The target is a DUF4365 domain-containing protein from Armatimonas.

Target sequence: MLRITEGTRRTREHILADLSIVHAESMIIPQGHVVERLSNDYGYDLRLITFTETGFLEPDHILIQVKATDNPKFLADRSAIAFELERKHLWTWSRELSPIILILYDASESRAYWLQLTRPELRMLAQTNQATCTVHLPTNQIFDPDAVETIRQIKNDLVAFYERQTTHG

Starting nanobody, numbered sequentially along the chain: QVQLVESGGGLVRTGGSLRLSCAASGSFSSIDLAKWYRQAPGLQREWIATIGRSGAVIYASSVEGRFTGSRENEETVYLYLNNLEPEDTAVYYCEVFIRARGKFYWGQGTQVTVSS

The predicted pose of the binder on its target:
């Protein structure tokens, strides 16, 4: 075995990023869905592709950004966690038609929270000149298997909404 | 066809040490994520450590500095319990995610009892 004592070393941030991704995958895969890891260059970490309970592919997908922290910034009443979004992705995200989900992994408790970044909210944030963009993840939105089903329904409702518009158009 | 075996619990005096083991066996039993929990009588289950595929470990603040998690290989992880106190008395559980199987597995738990 080589003894390696110099060179590039894994940081805690690298470790948390890895663990947070595997945590999210572990909630998705048992539900019978497919999750793909994506390049960091495009502002999404995971793509969720859902299937019916009988294994048929459902249309569209869900785009997921995963963040990790050792120190979540709870509001005083602990109803939500304040999180600052990176502005560099806001313009692209505001034009994304598929649902975008933010997952925040709390390494201090091995638990994750989620929030849908809605298109109207993202457009509003993208058009301001504010230096920071803070969103709030409700603490009752635990990213667990039930959340995966809820997120699947958000996507399916959006697909149904678009289909109704074309039927009436 | 995956079997998960926990071992290493027992009776130990205050200040003592134990090594808990969590081993998966069977086809396609590589552990992607292992979580250690403990539960004392009358209390809620407490998360204490998570071990990733690379061997990276994160700890709950209640055990950091005293407990050390490690990965022996793809199918086996350990939890070293050092400087044990009576408050550490609990049943210790291992929960693992095996990606090749697409699901979680539990052990039956192993009792740790710390006497003064």
């Amino acid at each position: 075995m080589l003894r390696i004592t110099e060179g590039t070393r894994r940081t805690r941030e690298h470790i948390l990023a890895d663990l947070s991704i595997v945590h999210a995958e572990s909630m998705i895969i048992p539900q019978g869905h497919v999750v793909e890891r994506l390049s960091n260059d495009y502002g999404y970490d995971l793509r969720l592709i859902t299937f019916t309970e009988t294994g048929f592919l459902e249309p569209d997908h869900i785009l997921i950004q995963v963040k990790a922290t050792d120190n979540p910034k709870f509001l005083a009443d602990r109803s939500a966690i304040a999180f600052e979004l990176e502005r560099k992705h806001l313009w692209t995200w505001s034009r994304e038609l598929s649902p975008i989900i933010l997952i925040l992994y709390d390494a201090s408790e091995s638990r994750a929270y989620w929030l849908q970044l809605t298109r109207p909210e993202l457009r509003m944030l993208a058009q301001t000149n504010q230096a920071t963009c803070t969103v709030h993840l409700p603490t009752n939105q635990i990213f667990d298997p039930d959340a995966v089903e809820t997120i699947r329904q958000i996507k399916n409702d959006l697909v149904a909404f678009y289909e109704r518009q074309t039927t009436h158009g | 066809q995956v079997q998960l075996v926990e071992s290493g619990g027992g009776l130990v005096r205050t200040g003592g040490s134990l090594r808990l083991s969590c081993a998966a066996s069977g086809s396609f039993s590589s552990i992607d994520l292992a979580k250690w929990y403990r539960q004392a009588p009358g209390l809620q289950r407490e998360w204490i450590a998570t071990i990733g595929r690379s061997g990276a470990v994160i700890y709950a603040s209640s055990v950091e500095g005293r407990f050390t998690g490690s990965r022996e290989n793809e199918e086996t992880v350990y939890l070293y319990l050092n400087n044990l106190e009576p408050e550490d008395t609990a049943v210790y559980y291992c929960e693992v995610f095996i990606r090749a199987r697409g699901k979680f597995y539990w052990g039956q738990g192993t009792q740790v009892t710390v006497s003064s």

Every structure here, and every verdict on whether a swap helps, hurts or leaves binding alone, is computed rather than measured.

Trial 1 makes two swaps in the binder, A56D and R99K. In CDR2, A56 rests against the target's I15. In CDR3, R99 forms a salt bridge with target E25 and leans on I29, close to the like-charged R37. Is the nanobody a worse binder after these swaps?

Prediction: No, it binds better, and it becomes the working design. D56 keeps the I15 contact and gains a salt bridge to target R10, which loses its hydrogen bond to binder S54. K99 has the same partners as the arginine. The new charge pair is the likeliest source of the gain, though the swaps come together.

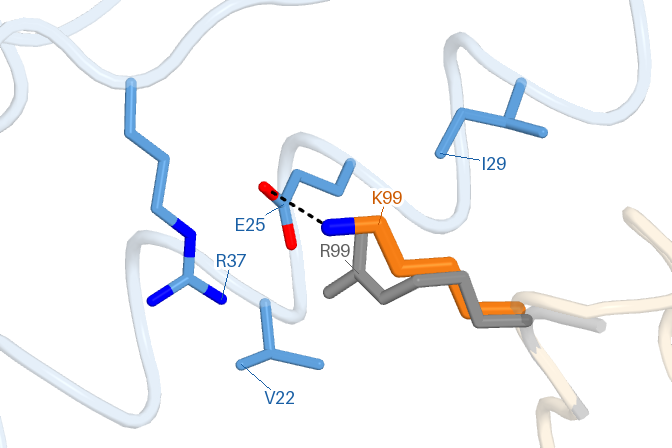
R99K beside target V22, E25, I29 and R37, with the old side chain gray, the new one orange and target residues blue. Dashes in these pictures mark polar contacts in a single prediction; a bond that most other predictions lack is treated as absent in the text.

Trial 2 tries L33H and K35R in CDR1, where L33 sits against target V22 and K35 hydrogen-bonds to target H23. What does this pair do to the strength of the complex?

Prediction: It weakens it greatly. No reliable binding pose emerges, so there are no new contacts to read. Histidine may be too polar for the valine, or arginine may not fit where lysine does.

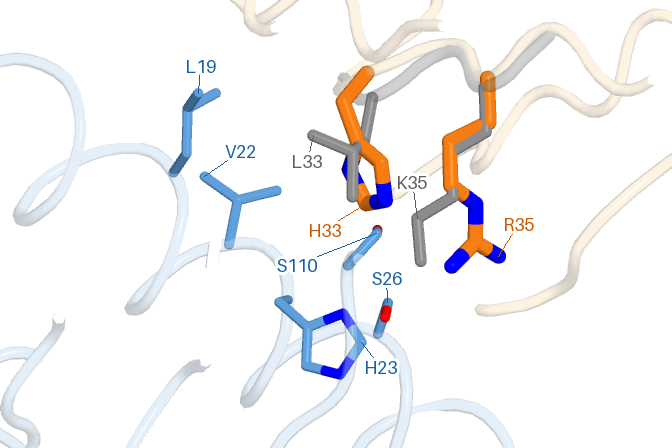
L33H and K35R, overlaid on the earlier pose, with target L19, V22, H23, S26 and S110.

Trial 3, F104Y, adds a hydroxyl to a CDR3 ring that lies against target S26 and P30. Does this variant bind more tightly than the working design?

Prediction: No, far less tightly, and it cannot be placed with confidence. There may be no room against this target helix for a longer, more polar side chain.

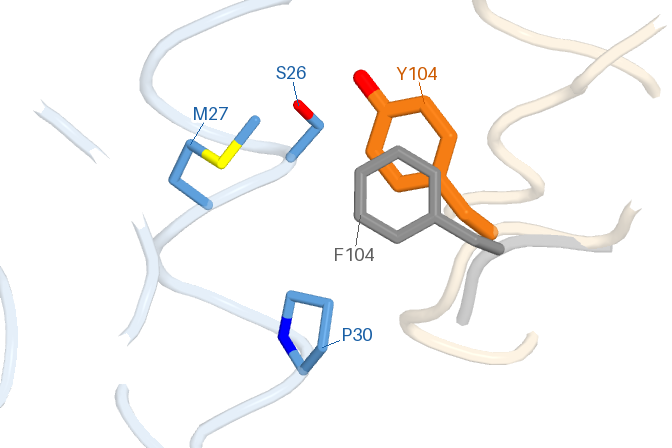
F104Y, overlaid on the earlier pose, with target S26, M27 and P30.

Trial 4 combines D32E and K35N in CDR1. D32 only grazes target V22, while K35 supplies the hydrogen bond to H23. Can these swaps be considered beneficial for engaging the target?

Prediction: No, they are very detrimental, leaving the pose uncertain. Asparagine may be too short to reach H23, although the longer acid at 32 could also be responsible.

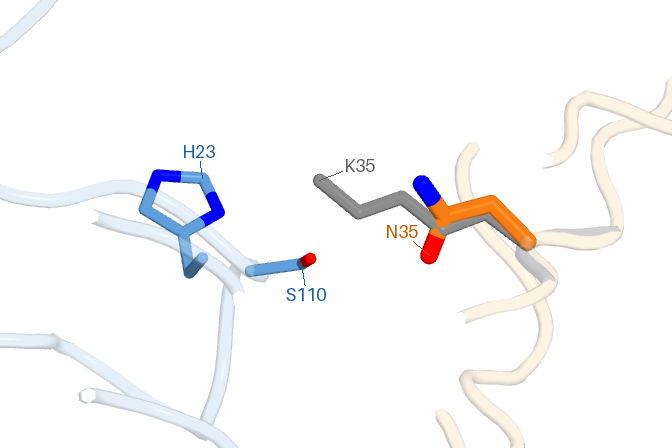
K35N, overlaid on the earlier pose, with target H23 and S110.

Trial 5 brings S54N in CDR2 and K103M in CDR3. The old residues just brush target R10 and P30, respectively. Is the result a worse binder than the working design?

Prediction: No, it binds better, and both swaps are carried forward. N54 and M103 touch the same partners just as lightly, so the contacts do not explain the gain.

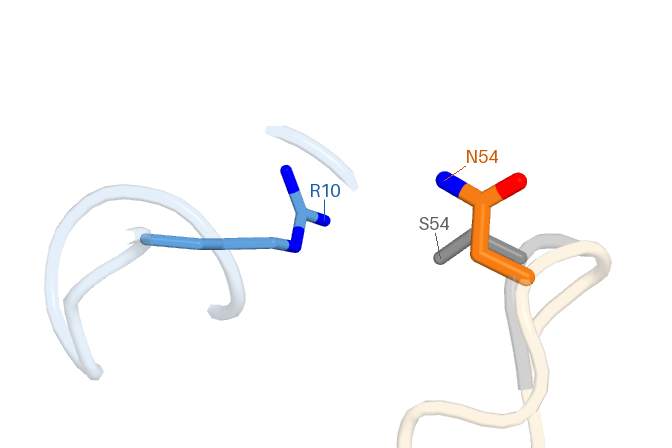
S54N beside target R10.

Trial 6, N54Y, puts an aromatic ring where the asparagine skims target R10. What does that do to the strength of the complex?

Prediction: Nothing notable, so the working design keeps N54. The tyrosine makes only glancing contact with target R10 and D18, suggesting an edge position with space to spare.

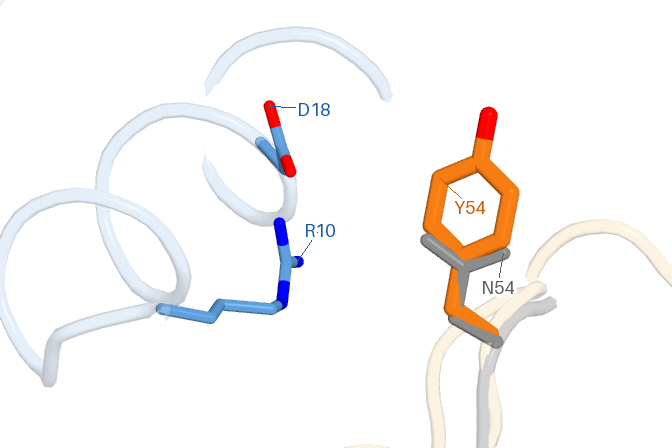
N54Y beside target R10 and D18.

Trial 7 pairs D56V with F97R. D56 bridges to target R10 and touches I15, while F97 in CDR3 lies across target S26, I29 and P30. Does this variant hold the target more tightly than the working design?

Prediction: No, much less tightly, with no trustworthy pose. Valine cannot make the salt bridge, and arginine brings a charge to a largely nonpolar patch. Either could account for the loss.

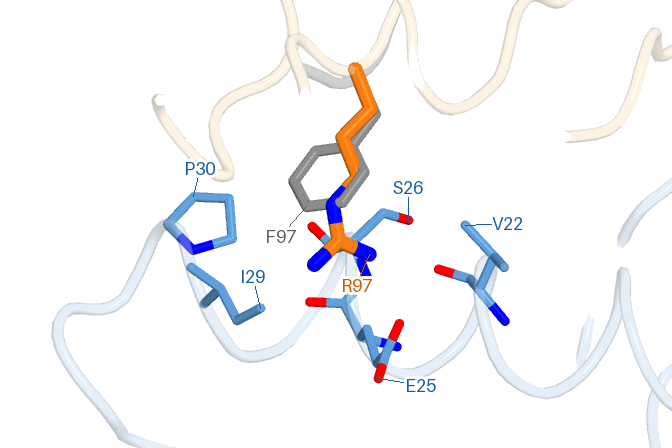
F97R, overlaid on the earlier pose, with target V22, E25, S26, I29 and P30.

In trial 8, L33A trims the side chain that meets target V22, and D56E lengthens the acid paired with target R10. Do these swaps help the binder engage?

Prediction: No, they hurt badly, and the binder's placement is unresolved. The charge is preserved, so lost nonpolar contact at 33 or altered salt-bridge geometry at 56 may be the cause.

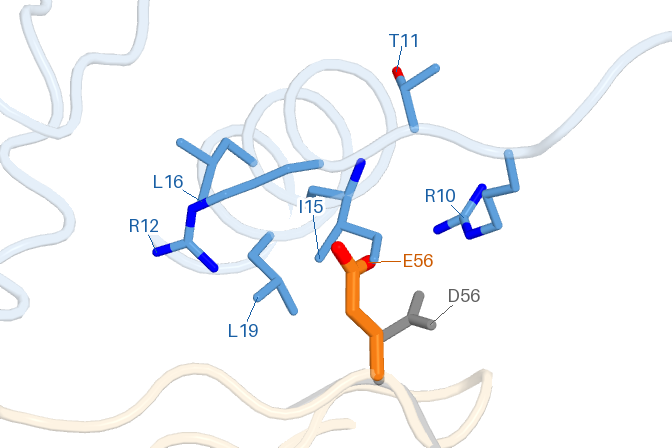
D56E, overlaid on the earlier pose, with target residues including R10, R12 and I15.

Trial 9 makes F97L alone, replacing the ring that covers target S26, I29 and P30. Is this a worse binder than the working design?

Prediction: Yes, far worse, and no dependable pose is found. Leucine is still hydrophobic, which suggests that this patch needs the breadth or flat shape of the ring.

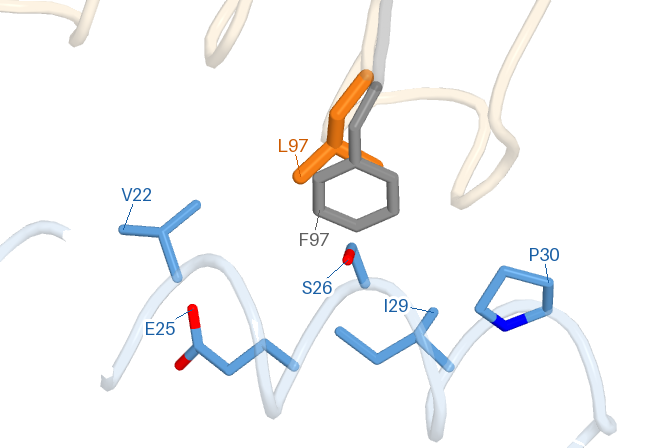
F97L, overlaid on the earlier pose, with target V22, E25, S26, I29 and P30.

Trial 10, D56A, restores the starting alanine in place of the aspartate that contacts target R10 and I15. What happens to the strength of the complex?

Prediction: It drops sharply, and the pose becomes doubtful. Losing the salt bridge is the natural explanation. The starting design does dock with alanine here, so the cost may depend on the other swaps made since.

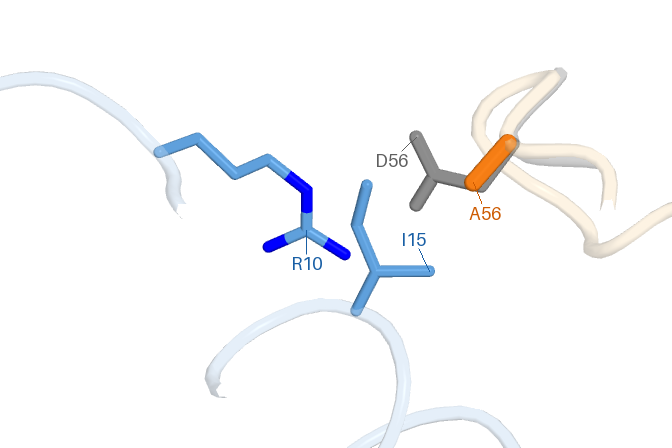
D56A, overlaid on the earlier pose, with target R10 and I15.

Trial 11 joins D56N, which neutralizes the partner of target R10, with G102M, at a CDR3 glycine that lightly touches target I29 and P30. Is binding tighter than in the working design?

Prediction: No, it is much looser, without a convincing pose. Asparagine has roughly the shape of aspartate, so the missing charge is a suspect, but methionine might also crowd or stiffen the loop.

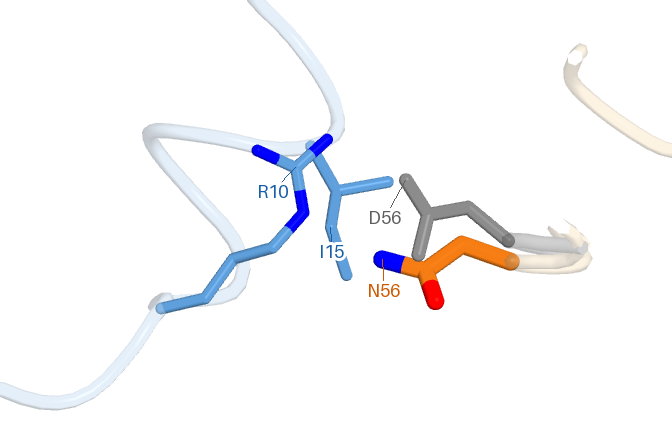
D56N, overlaid on the earlier pose, with target R10 and I15.

Trial 12, D56F, trades the acid next to target R10 and I15 for a large nonpolar ring. Can this count as beneficial for binding?

Prediction: No, it is highly detrimental, and the binder cannot be reliably positioned. Whatever a ring might offer I15 apparently fails to replace a compact acid facing R10.

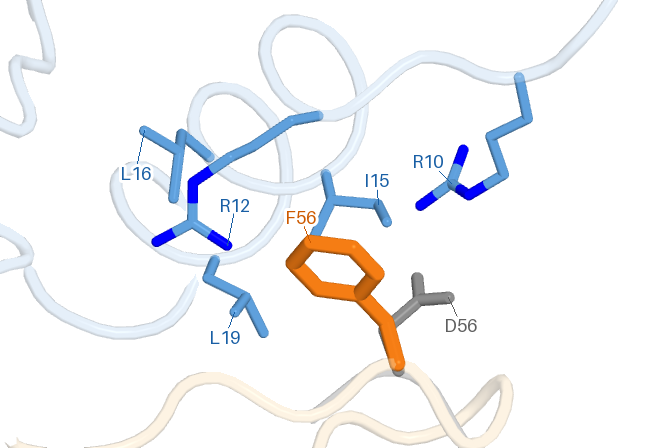
D56F, overlaid on the earlier pose, with target R10, R12, I15, L16 and L19.

Trial 13 makes K35Q and I58A. K35 hydrogen-bonds to target H23, and I58 in CDR2 nestles among target L19, Y105 and A107. Does the binder fare worse than the working design?

Prediction: Yes, it binds much worse, with no clear pose. Alanine probably leaves a gap in that hydrophobic cluster, and glutamine may be a poor stand-in for lysine. Their effects cannot be separated here.

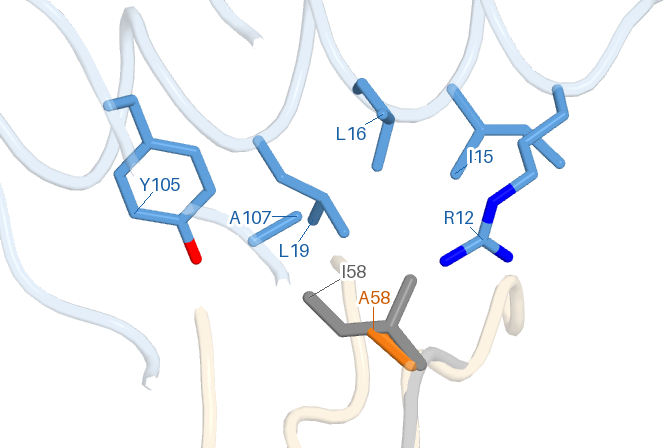
I58A, overlaid on the earlier pose, with target residues including L16, L19, Y105 and A107.

Trial 14 introduces two positive side chains: D56R at the salt bridge to target R10, and G102K at the fringe of target I29 and P30. How does the strength of the complex respond?

Prediction: It falls steeply, and no credible pose remains. Arginine at 56 would plausibly repel R10, while giving up the flexible glycine may carry its own cost.

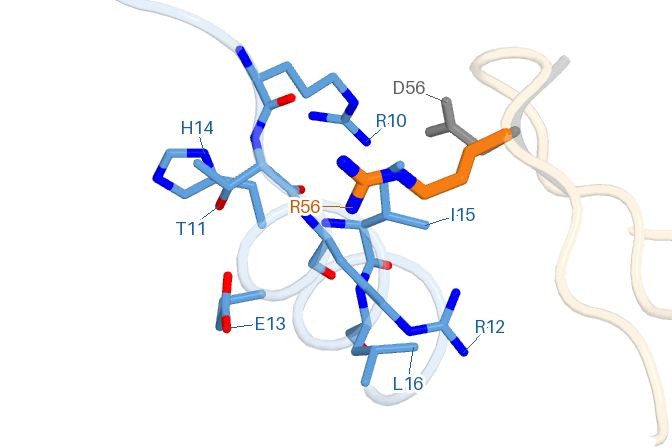
D56R, overlaid on the earlier pose, with the target stretch from R10 to L16.

Trial 15 tests T50N with F97I. T50 in CDR2 hydrogen-bonds to target S110, and F97 presses against target S26, I29 and P30. Does this variant bind more tightly than the working design?

Prediction: No, far less tightly, and its placement is uncertain. Like leucine, isoleucine may cover too little of the helix, though a disturbed hydrogen bond at 50 could contribute.

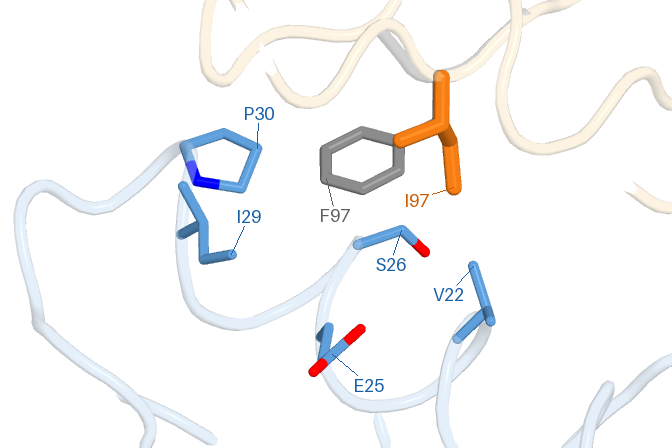
F97I, overlaid on the earlier pose, with target V22, E25, S26, I29 and P30.

Trial 16, F104V, replaces the ring lying on target S26 and P30 with a small branched side chain. Is this swap beneficial for engaging the target?

Prediction: Yes, greatly, and it joins the working design. V104 only skims S26 and P30, but other binder residues gain target contacts: L33 with H23, I58 with L16, and F97 with V22. Less bulk at 104 seems to let the whole binding face settle more snugly, which also fits the poor result with tyrosine.

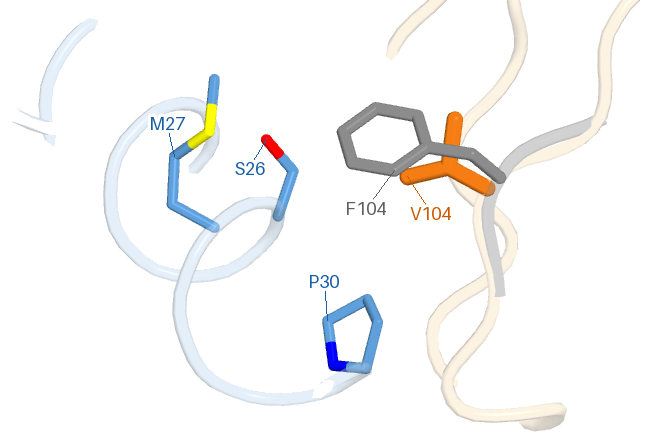
F104V beside target S26, M27 and P30.

Trial 17, G52Y, adds a large ring at a CDR2 glycine that scarcely reaches target L19. Is this a worse binder than the working design?

Prediction: Yes, it binds worse, so G52 stays. The tyrosine lies against target D18, L19 and V22, and binder D56 is no longer near the like-charged D18. However, binder L33 loses its packing with target H23, and I58 with Y105. The ring may win its own contacts by prying others apart.

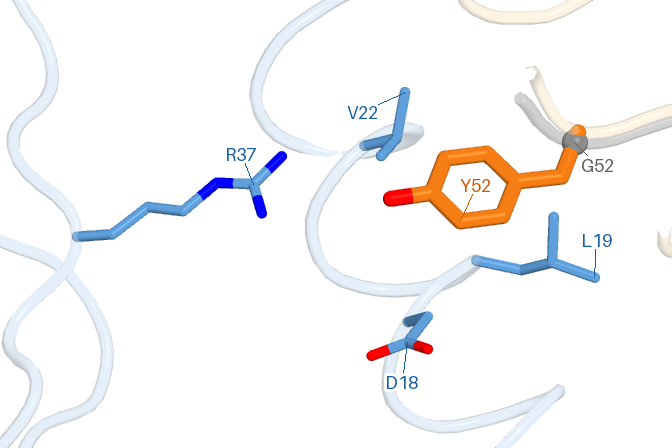
G52Y beside target D18, L19, V22 and R37.

The best design overall is the one from trial 16, carrying S54N, A56D, R99K, K103M and F104V. It is predicted to bind far better than the start, with a confidently modelled interface.

Final sequence: QVQLVESGGGLVRTGGSLRLSCAASGSFSSIDLAKWYRQAPGLQREWIATIGRNGDVIYASSVEGRFTGSRENEETVYLYLNNLEPEDTAVYYCEVFIKARGMVYWGQGTQVTVSS

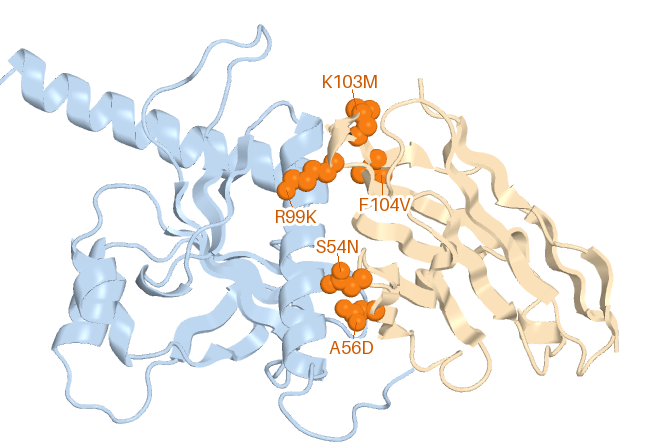
The final complex, with the target pale blue, the binder pale orange and side chains that differ from the start as orange spheres.

For this target, the predictions favor a hydrophobic binding face flanked by matched charges. The binder's F97 provides a broad aromatic ring over target V22, E25, S26, I29 and P30. I58 supplies a branched nonpolar side chain for target L16, L19, Y105 and A107, and L33 covers V22 and H23. The framework residue W47, never varied, rests on target S108 through S110.

Among the binder's polar positions, the clearest preference is for aspartate at 56, facing target R10. A positive residue at 99 pairs with target E25. Lysine at 35 looks worth keeping for its hydrogen bond to target H23, although it is only ever changed alongside another residue.

The predictions argue against removing the charge at 56, replacing the ring at 97 with an aliphatic or charged side chain, and placing large rings at 52 or 104. At those last two positions they favor glycine and valine, which touch little themselves but appear to let the rest of the interface close.